Side-chain replacements in a nanobody against an SCP domain-containing protein

The target was an SCP domain-containing protein from Rhodobacterales.

Target sequence, possibly a single domain: MVRLTALMTAAVVALAACQPATPTAGTDGKPLSKVYKIGRNDAGKLQFRMLDSVNALRQAQGVAPVTLNPKLNAAAATHSRDMAAQNRPWHFGSDGSSPIDRVQRVGYTGQLVGENISESYETELETLGAWIEQPDTRRTIMSANAQDMGFSWHQESNGKIWWTMIMGNPSSTPLIPSANPSASRLVPDRVDNPEDTATDEQAETIVGTTG

Starting nanobody, numbered sequentially along the chain: EVQLVESGGGVVQPGGSLRLSCAASGFTFSKYDMYWYRQAAGIERELIASISNKGYTYYVKSVKGRFTISRDNSENTMYLQMNSLRAEDTGLYYCAKPDDDNKGPSAWSVNMKFYWGQGTLVTVSS

Predicted structure:
């Protein structure tokens, strides 16, 4: 994991008949203290705390602030639930949707700038810290093209949280450096850009039929 | 130094099949999501399929059901099996590696940066 704190076992599994287990150590490896729980009535406060922290970081770098967008919040909430339901920490949805498809699907008329995701037992501010430390997730947060932010999550009964942040630009004009999505839908710029333990099961290997 | 070498392109009739390979070196292949892009004449490169470091796959609608992406981490190789090829599949096919190392948090953006191979040409024509 990105943070140096991911040493311990994840939630455990399925041993016993039932039970949502409270994990004994966080995925970041810190000794278990208290599992962070996001209350139903706290969602707006947590979104505004994230917004305030993001904007403080942007202001420190001379970048204009973003504002929360309800459509992007909804897209983030839906993707967080999808990742949790499939135990699948990835940007593409179980229905085959890309981040761009999901932003369009909620009726956002602007352009996607980027999407950040994480899974952890940690708070939203610790998650922001991890995103700022890693260059690719930092670029999404600090993009000068971003004007709107969505931020949401889904928390499982064992305390695990799936986080999604989405940055958008409300202009329908293509984003200047590289965006030309009309022909290709998802063409990232050229360049010159993971992960840890190699695991390669789940892959669906196959199956092509040669035609 | 990151190197990506595509192979397996060629000329094929509509309805035919090809299998592309991308041999990777210079990085820990199993840690990275990997991508296939294609570029037809006069068009920007378009994403067509991707595979996460854990093997989850994604396909754009135009190829879903016809193309299958896969990877073999022991050989540092990604594959694209292309079946039921159509004339609009003609183009230069690129293997792409993102520049992040996917250590947990992950980003997707329209301005992602990739390392690219040189491409392998696929021509679907009678």
């Amino acid at each position: 994991m990105v943070r140096l704190t991911a040493l311990m076992t994840a939630a455990v599994v399925a041993l016993a008949a039932c039970q949502p287990a409270t994990p004994t150590a966080g995925t970041d490896g810190k000794p278990l203290s208290k599992v962070y729980k996001i209350g139903r009535n706290d969602a707006g406060k947590l979104q505004f705390r994230m917004l305030d922290s993001v904007n403080a970081l942007r202001q420190a770098q001379g970048v204009a602030p973003v504002t929360l967008n309800p459509k992007l919040n909804a897209a983030a909430a839906t993707h967080s639930r999808d990742m949790a339901a499939q135990n699948r920490p990835w940007h593409f949805g179980s229905d085959g949707s890309s981040p761009i498809d999901r932003v369009q699907r909620v009726g956002y008329t602007g352009q996607l700038v980027g999407e950040n995701i994480s899974e952890s037992y940690e708070t939203e501010l610790e998650t922001l810290g991890a995103w700022i430390e890693q260059p690719d997730t930092r670029r999404t947060i600090m993009s000068a093209n971003a004007q709107d932010m969505g931020f949401s999550w889904h928390q499982e009964s064992n305390g695990k949280i799936w986080w999604t942040m989405i940055m958008g630009n409300p202009s329908s004009t293509p984003l200047i450096p590289s965006a030309n999505p009309s022909a290709s839908r998802l063409v990232p710029d050229r360049v010159d850009n993971p992960e840890d333990t190699a695991t390669d099961e789940q892959a669906e290997t196959i199956v092509g039929t040669t035609g | 130094e990151v190197q990506l070498v595509e192979s397996g392109g060629g000329v094929v009739q509509p309805g035919g099949s090809l299998r592309l390979s991308c041999a990777a070196s210079g990085f820990t292949f199993s840690k990275y999501d990997m991508y296939w892009y294609r570029q037809a004449a006069g068009i920007e490169r378009e994403l067509i399929a991707s595979i996460s470091n854990k093997g989850y796959t994604y396909y754009v609608k135009s190829v879903k059901g016809r193309f299958t992406i896969s990877r073999d981490n022991s050989e540092n190789t990604m594959y694209l099996q292309m079946n039921s090829l159509r004339a609009e599949d003609t183009g230069l096919y690129y293997c792409a590696k993102p520049d992040d190392d996917n250590k947990g948090p992950s980003a997707w953006s329209v301005n992602m940066k990739f390392y690219w191979g040189q491409g392998t040409l696929v021509t679907v024509s009678s």

All structures and binding effects described here were computed, not measured.

1. Next to the starting nanobody, the N111->G and F114->W mutant was predicted to bind far worse. In the binder's CDR3 loop, N111 had grazed target N145 and P177, while F114 had rested on target P188. The mutant could not be placed reliably. Glycine may have loosened the loop, or tryptophan crowded the proline. The start remained the working design.

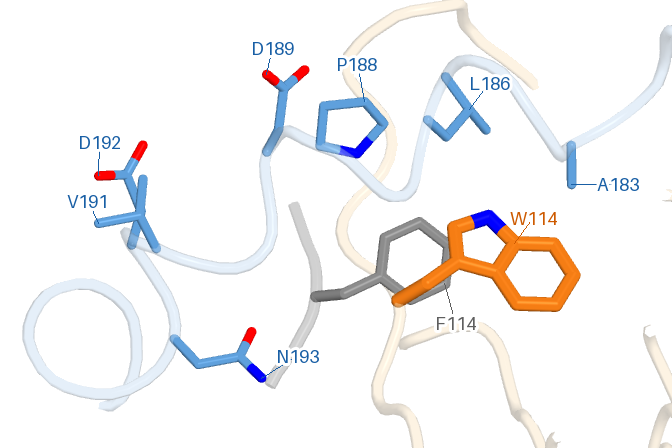
F114->W near target L186, P188 and V191, with the old side chain gray, the new one orange and target residues blue. Each close-up shows one of several predicted models, with close polar atoms joined by dashes; some don't hold up in repeat predictions, and the text doesn't count them.

2. Judged against the working design, the P98->Y and V110->Y mutant had a far looser predicted hold. Binder P98 had made no steady target contact, but V110 had shared a backbone hydrogen bond with target V113. No dependable pose emerged. Two large rings may have distorted CDR3 enough to upset that pairing.

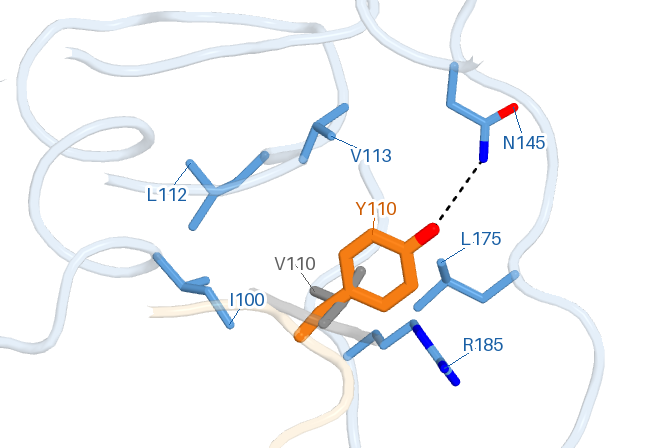
V110->Y beside target I100, L112 and V113.

3. With Y56->D and S106->T in place, predicted binding fell sharply. Y56, in the binder's CDR2, had lain against target R88 and W90 and hydrogen-bonded to the N87 backbone. Binder S106 had hydrogen-bonded to target H91 and I117. The new pose was uncertain, but either losing the ring or adding threonine's methyl group could have spoiled the fit.

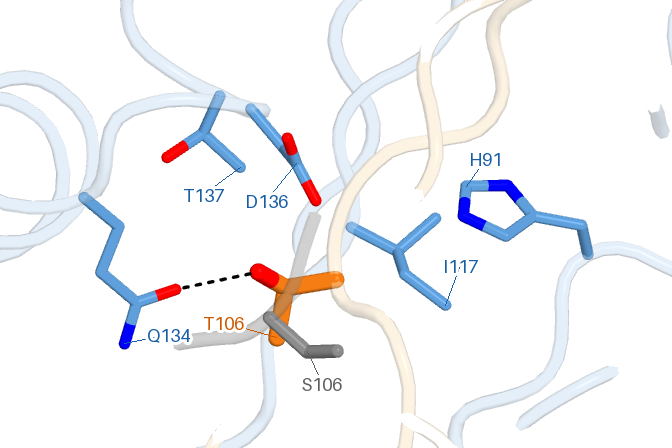
S106->T among target H91, I117 and T137.

4. The comparison of Y58->N plus N102->Y with the working design predicted far weaker binding. Binder Y58 had covered target W90, F92 and G96, whereas N102 had no regular partner. Asparagine would cover that aromatic patch poorly, though the paired replacements and an unreliable pose left the cause open.

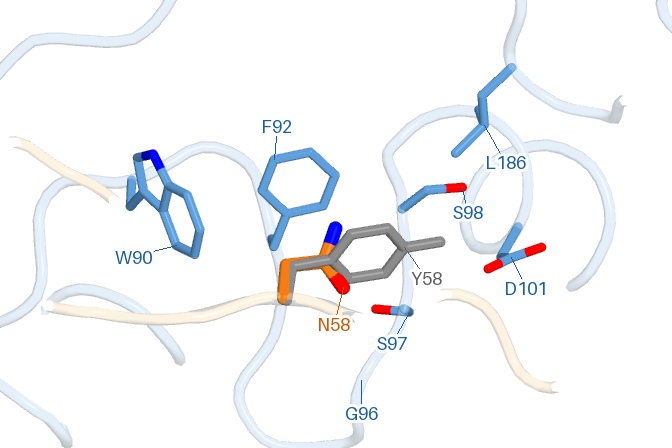
Y58->N overlaid on the earlier pose, near target W90, F92 and G96.

5. Next to the working design, the D33->G mutant was expected to bind far worse. D33, in the binder's CDR1, had only brushed target W90, too little to explain the loss, and the mutant had no trustworthy pose. Perhaps aspartate had helped hold the loops in shape.

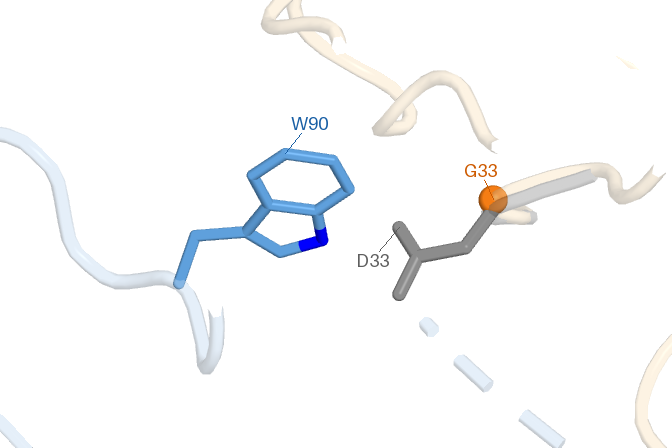
D33->G overlaid on the earlier pose, beside target W90.

6. Judged against the working design, the K54->L and G104->P mutant had a far firmer predicted hold. Binder K54 had lacked a steady contact, and L54 only grazed target P89. Where G104 had brushed target I117, P104 nestled against target P89 and S118. The pose shifted, and binder A107 gained a backbone hydrogen bond to target D136. Proline plausibly stiffened CDR3 while adding contact surface, although neither replacement was tested alone. Both entered the working design.

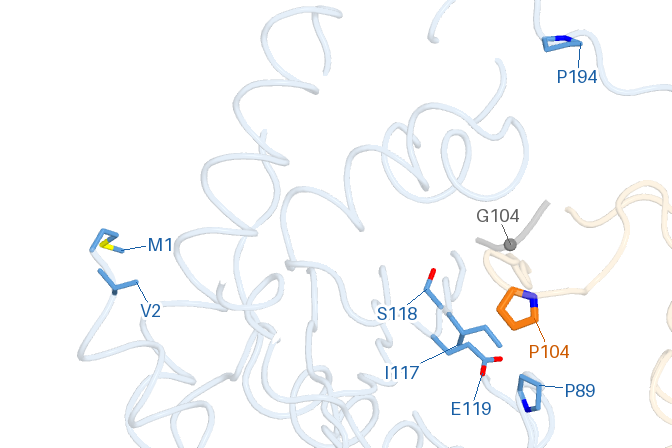
G104->P near target P89, I117 and S118.

7. With Y35->L in place, modelled binding fell steeply. Binder Y35 had leaned on target F92, and the leucine mutant found no convincing pose. Hydrophobic character alone apparently could not substitute for a flat ring against that phenylalanine.

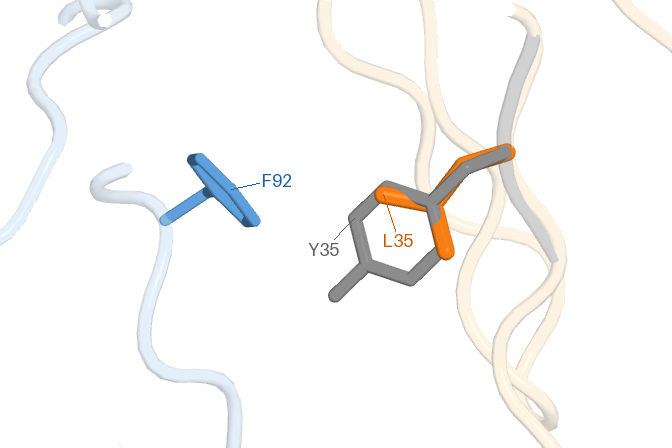
Y35->L overlaid on the earlier pose, beside target F92.

8. Setting Y35->R against the working design gave a prediction of weaker binding. Arginine traded the contact with target F92 for a salt bridge to target D189. In the shifted pose, binder Y37 also reached D189 and binder S50 met F92. However, binder A107 lost its bond to target D136, and binder W108 left target I100 and L112. The gains seemingly did not repay the missing ring and the disturbed CDR3, so Y35 stayed.

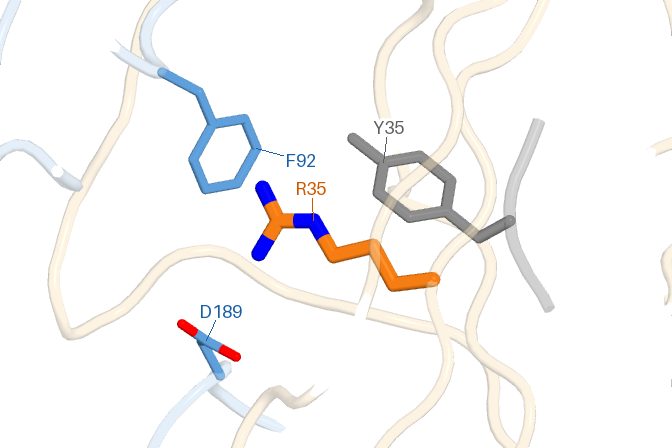
Y35->R with target F92 and D189.

9. Next to the working design, the S106->Y and V110->K mutant was computed to bind far worse. Binder S106 had hydrogen-bonded to target H91 and I117, and V110 had both touched target V113 and paired with its backbone. No reliable pose remained. Tyrosine may have been too large for the serine's site, or lysine's charge unwelcome beside nonpolar V113.

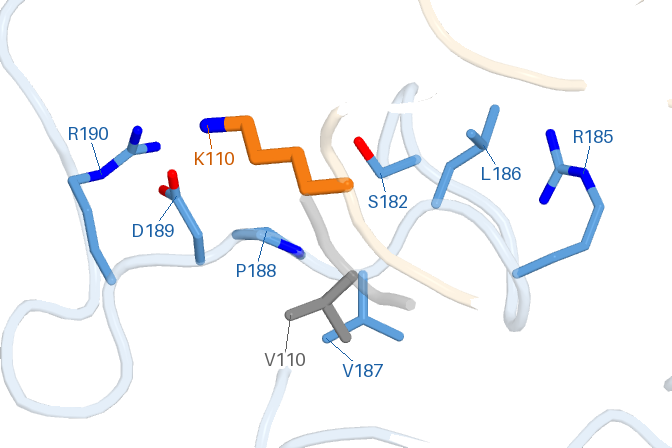
V110->K with target R185, L186 and D189.

10. Judged against the working design, the Y35->I and L54->M mutant had a much looser predicted grip. Binder Y35 had sat against target F92, while L54 had only skimmed target P89. The mutant's placement was uncertain. The result fitted a need for the ring at position 35, though methionine could have contributed.

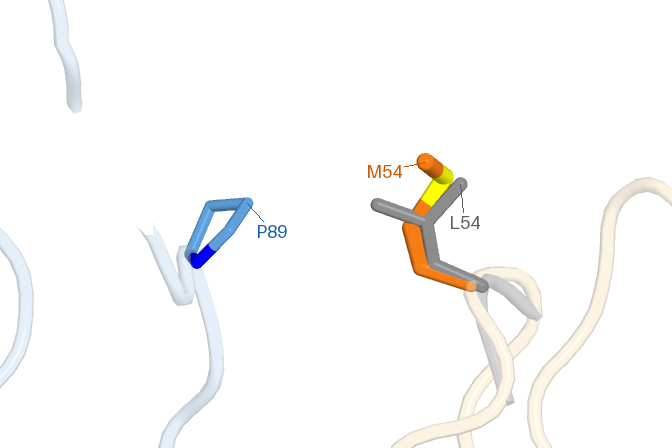
L54->M overlaid on the earlier pose, beside target P89.

11. With Y56->W in place, predicted binding rose. The pose shifted, and binder position 56 gave up its hydrogen bond to the target's N87 backbone, kept target R88 and W90, and added P89 between them. A broader ring appeared to be worth more here than the hydrogen bond. W56 joined the working design.

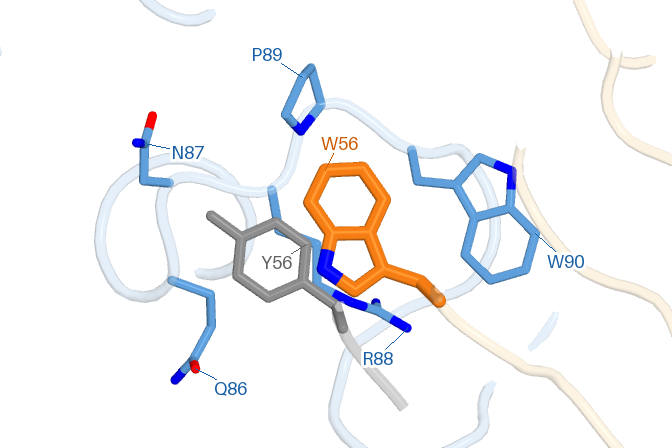
Y56->W alongside target N87, R88, P89 and W90.

12. Comparing L54->K plus N111->D with the working design gave stronger predicted binding. By now neither leucine nor the original lysine at binder position 54 held a steady contact. Binder N111 had grazed target N145, S178 and E201, while D111 had no lasting partner in the shifted pose. The contacts did not explain the gain. Both replacements were carried forward.

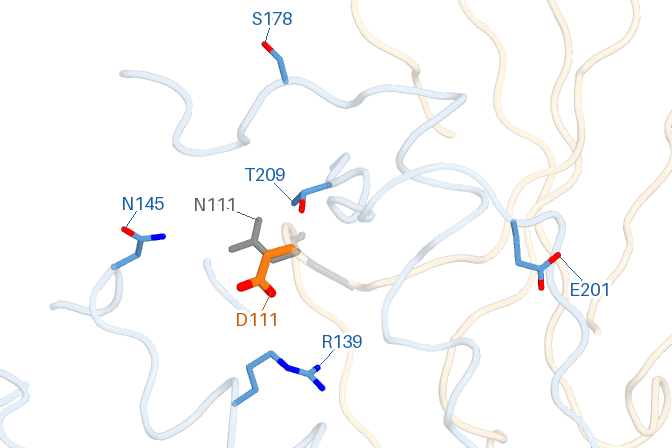
N111->D with target N145, S178 and E201.

13. Next to the working design, the D100->T mutant was predicted to bind about equally well. Binder D100 had pressed against target D136, bringing like charges together, and threonine made only glancing contact there. The pose shifted and binder A107 lost its backbone bond to D136, possibly cancelling any relief from repulsion. D100 was kept.

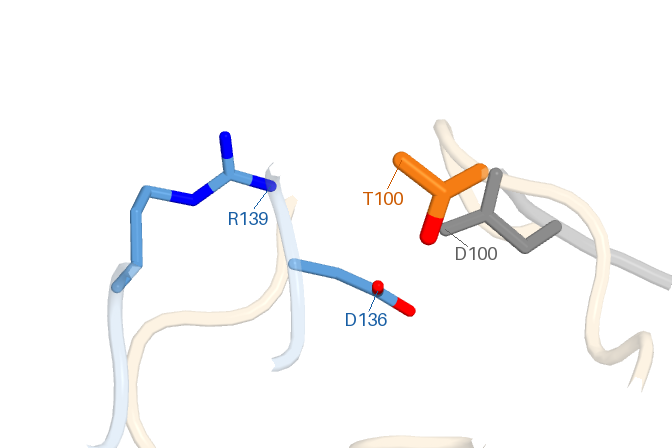
D100->T near target D136 and R139.

14. Judged against the working design, the W56->Y and Y58->N mutant had a far looser modelled hold, with no dependable pose. Binder W56 had spanned target R88 to W90, and Y58 had covered target W90, F92 and G96 to S98. One replacement undid an earlier gain and the other removed a well-connected ring, so both probably mattered.

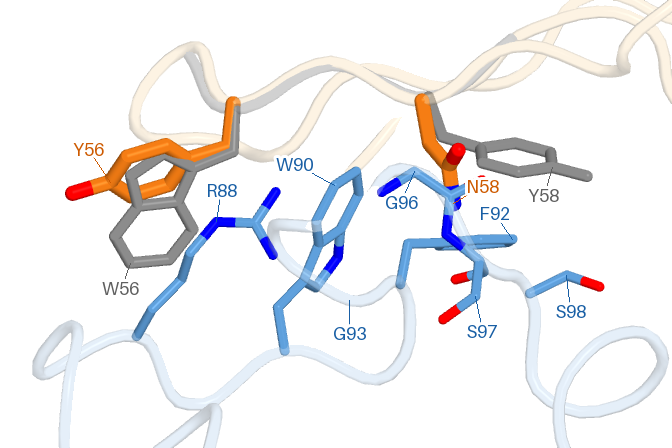
W56->Y and Y58->N overlaid on the earlier pose, near target R88, W90 and F92.

15. With W108->G and Y115->W in place, expected binding fell sharply. Binder W108 had lodged among target H91, F92, P99, I100 and L112, its backbone bonded to H91 and E115. Binder Y115 had merely skimmed target R190 to D192. The mutant adopted a different pose in which neither new residue held a steady contact. Losing the large ring at 108 was the likelier cause, though it was not tested alone.

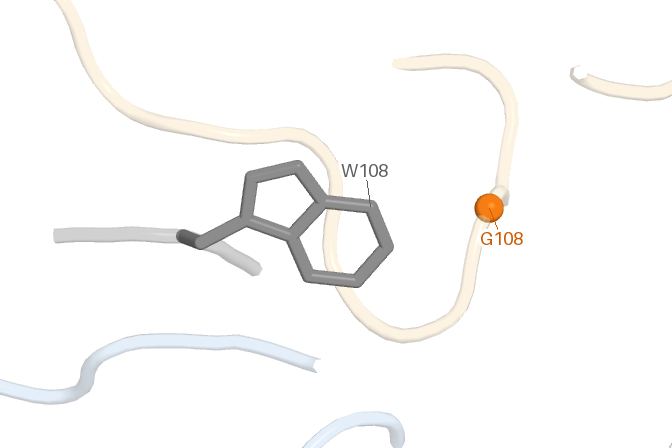
W108->G, with the old binder overlaid on the new pose and no target residue near enough to draw.

16. Weighed against the working design, S52->T came out far worse in predicted binding. Binder S52 had sat against target W90, and the mutant could not be positioned with confidence. There may have been no room for an extra methyl group beside that ring.

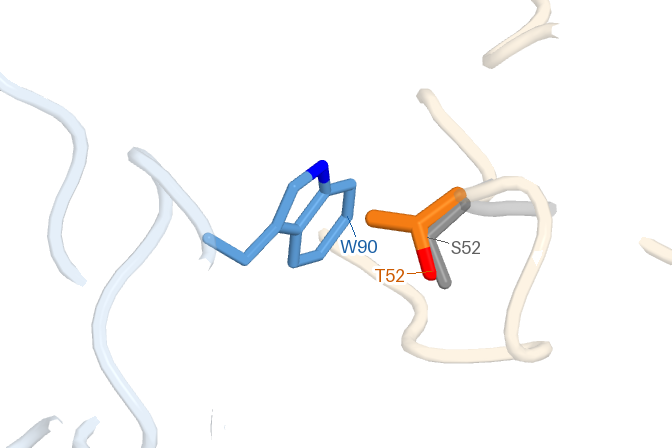
S52->T overlaid on the earlier pose, beside target W90.

The best design overall was mutant 12, which differed from the start by Y56->W, G104->P and N111->D. It was predicted to bind far better than the start, with a confidently modelled interface.

Final sequence: EVQLVESGGGVVQPGGSLRLSCAASGFTFSKYDMYWYRQAAGIERELIASISNKGWTYYVKSVKGRFTISRDNSENTMYLQMNSLRAEDTGLYYCAKPDDDNKPPSAWSVDMKFYWGQGTLVTVSS

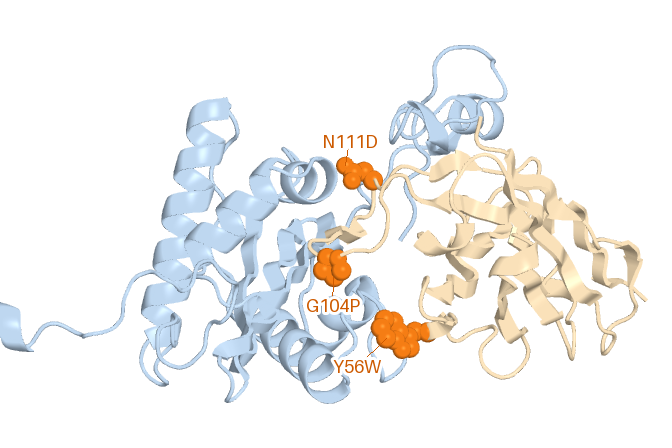
The whole final complex, with the target pale blue, the binder pale orange and side chains that differ from the start as orange spheres.

The predictions favored a binder that surrounded the target's R88 to F92 loop with aromatic rings: tryptophan at binder position 56, and tyrosines at 35 and 58. Beside target W90, they preferred a small serine at binder position 52 and aspartate at 33, which hydrogen-bonded to W90 in the final model.

In CDR3, the favored design paired the backbones of S106, W108 and V110 with target I117, E115 and V113. It kept a small polar side chain at 106, a large ring at 108 and a compact nonpolar one at 110. Proline at 104 and aspartate at 111 accompanied predicted gains, although all of these positions were tested only in paired replacements.

The predictions argued against removing the interface rings, enlarging the closely fitted serines or reducing D33 to glycine. Charge matching alone was a poor guide: neither adding a salt bridge to target D189 nor removing a like charge beside target D136 improved predicted binding, and both came with lost contacts elsewhere.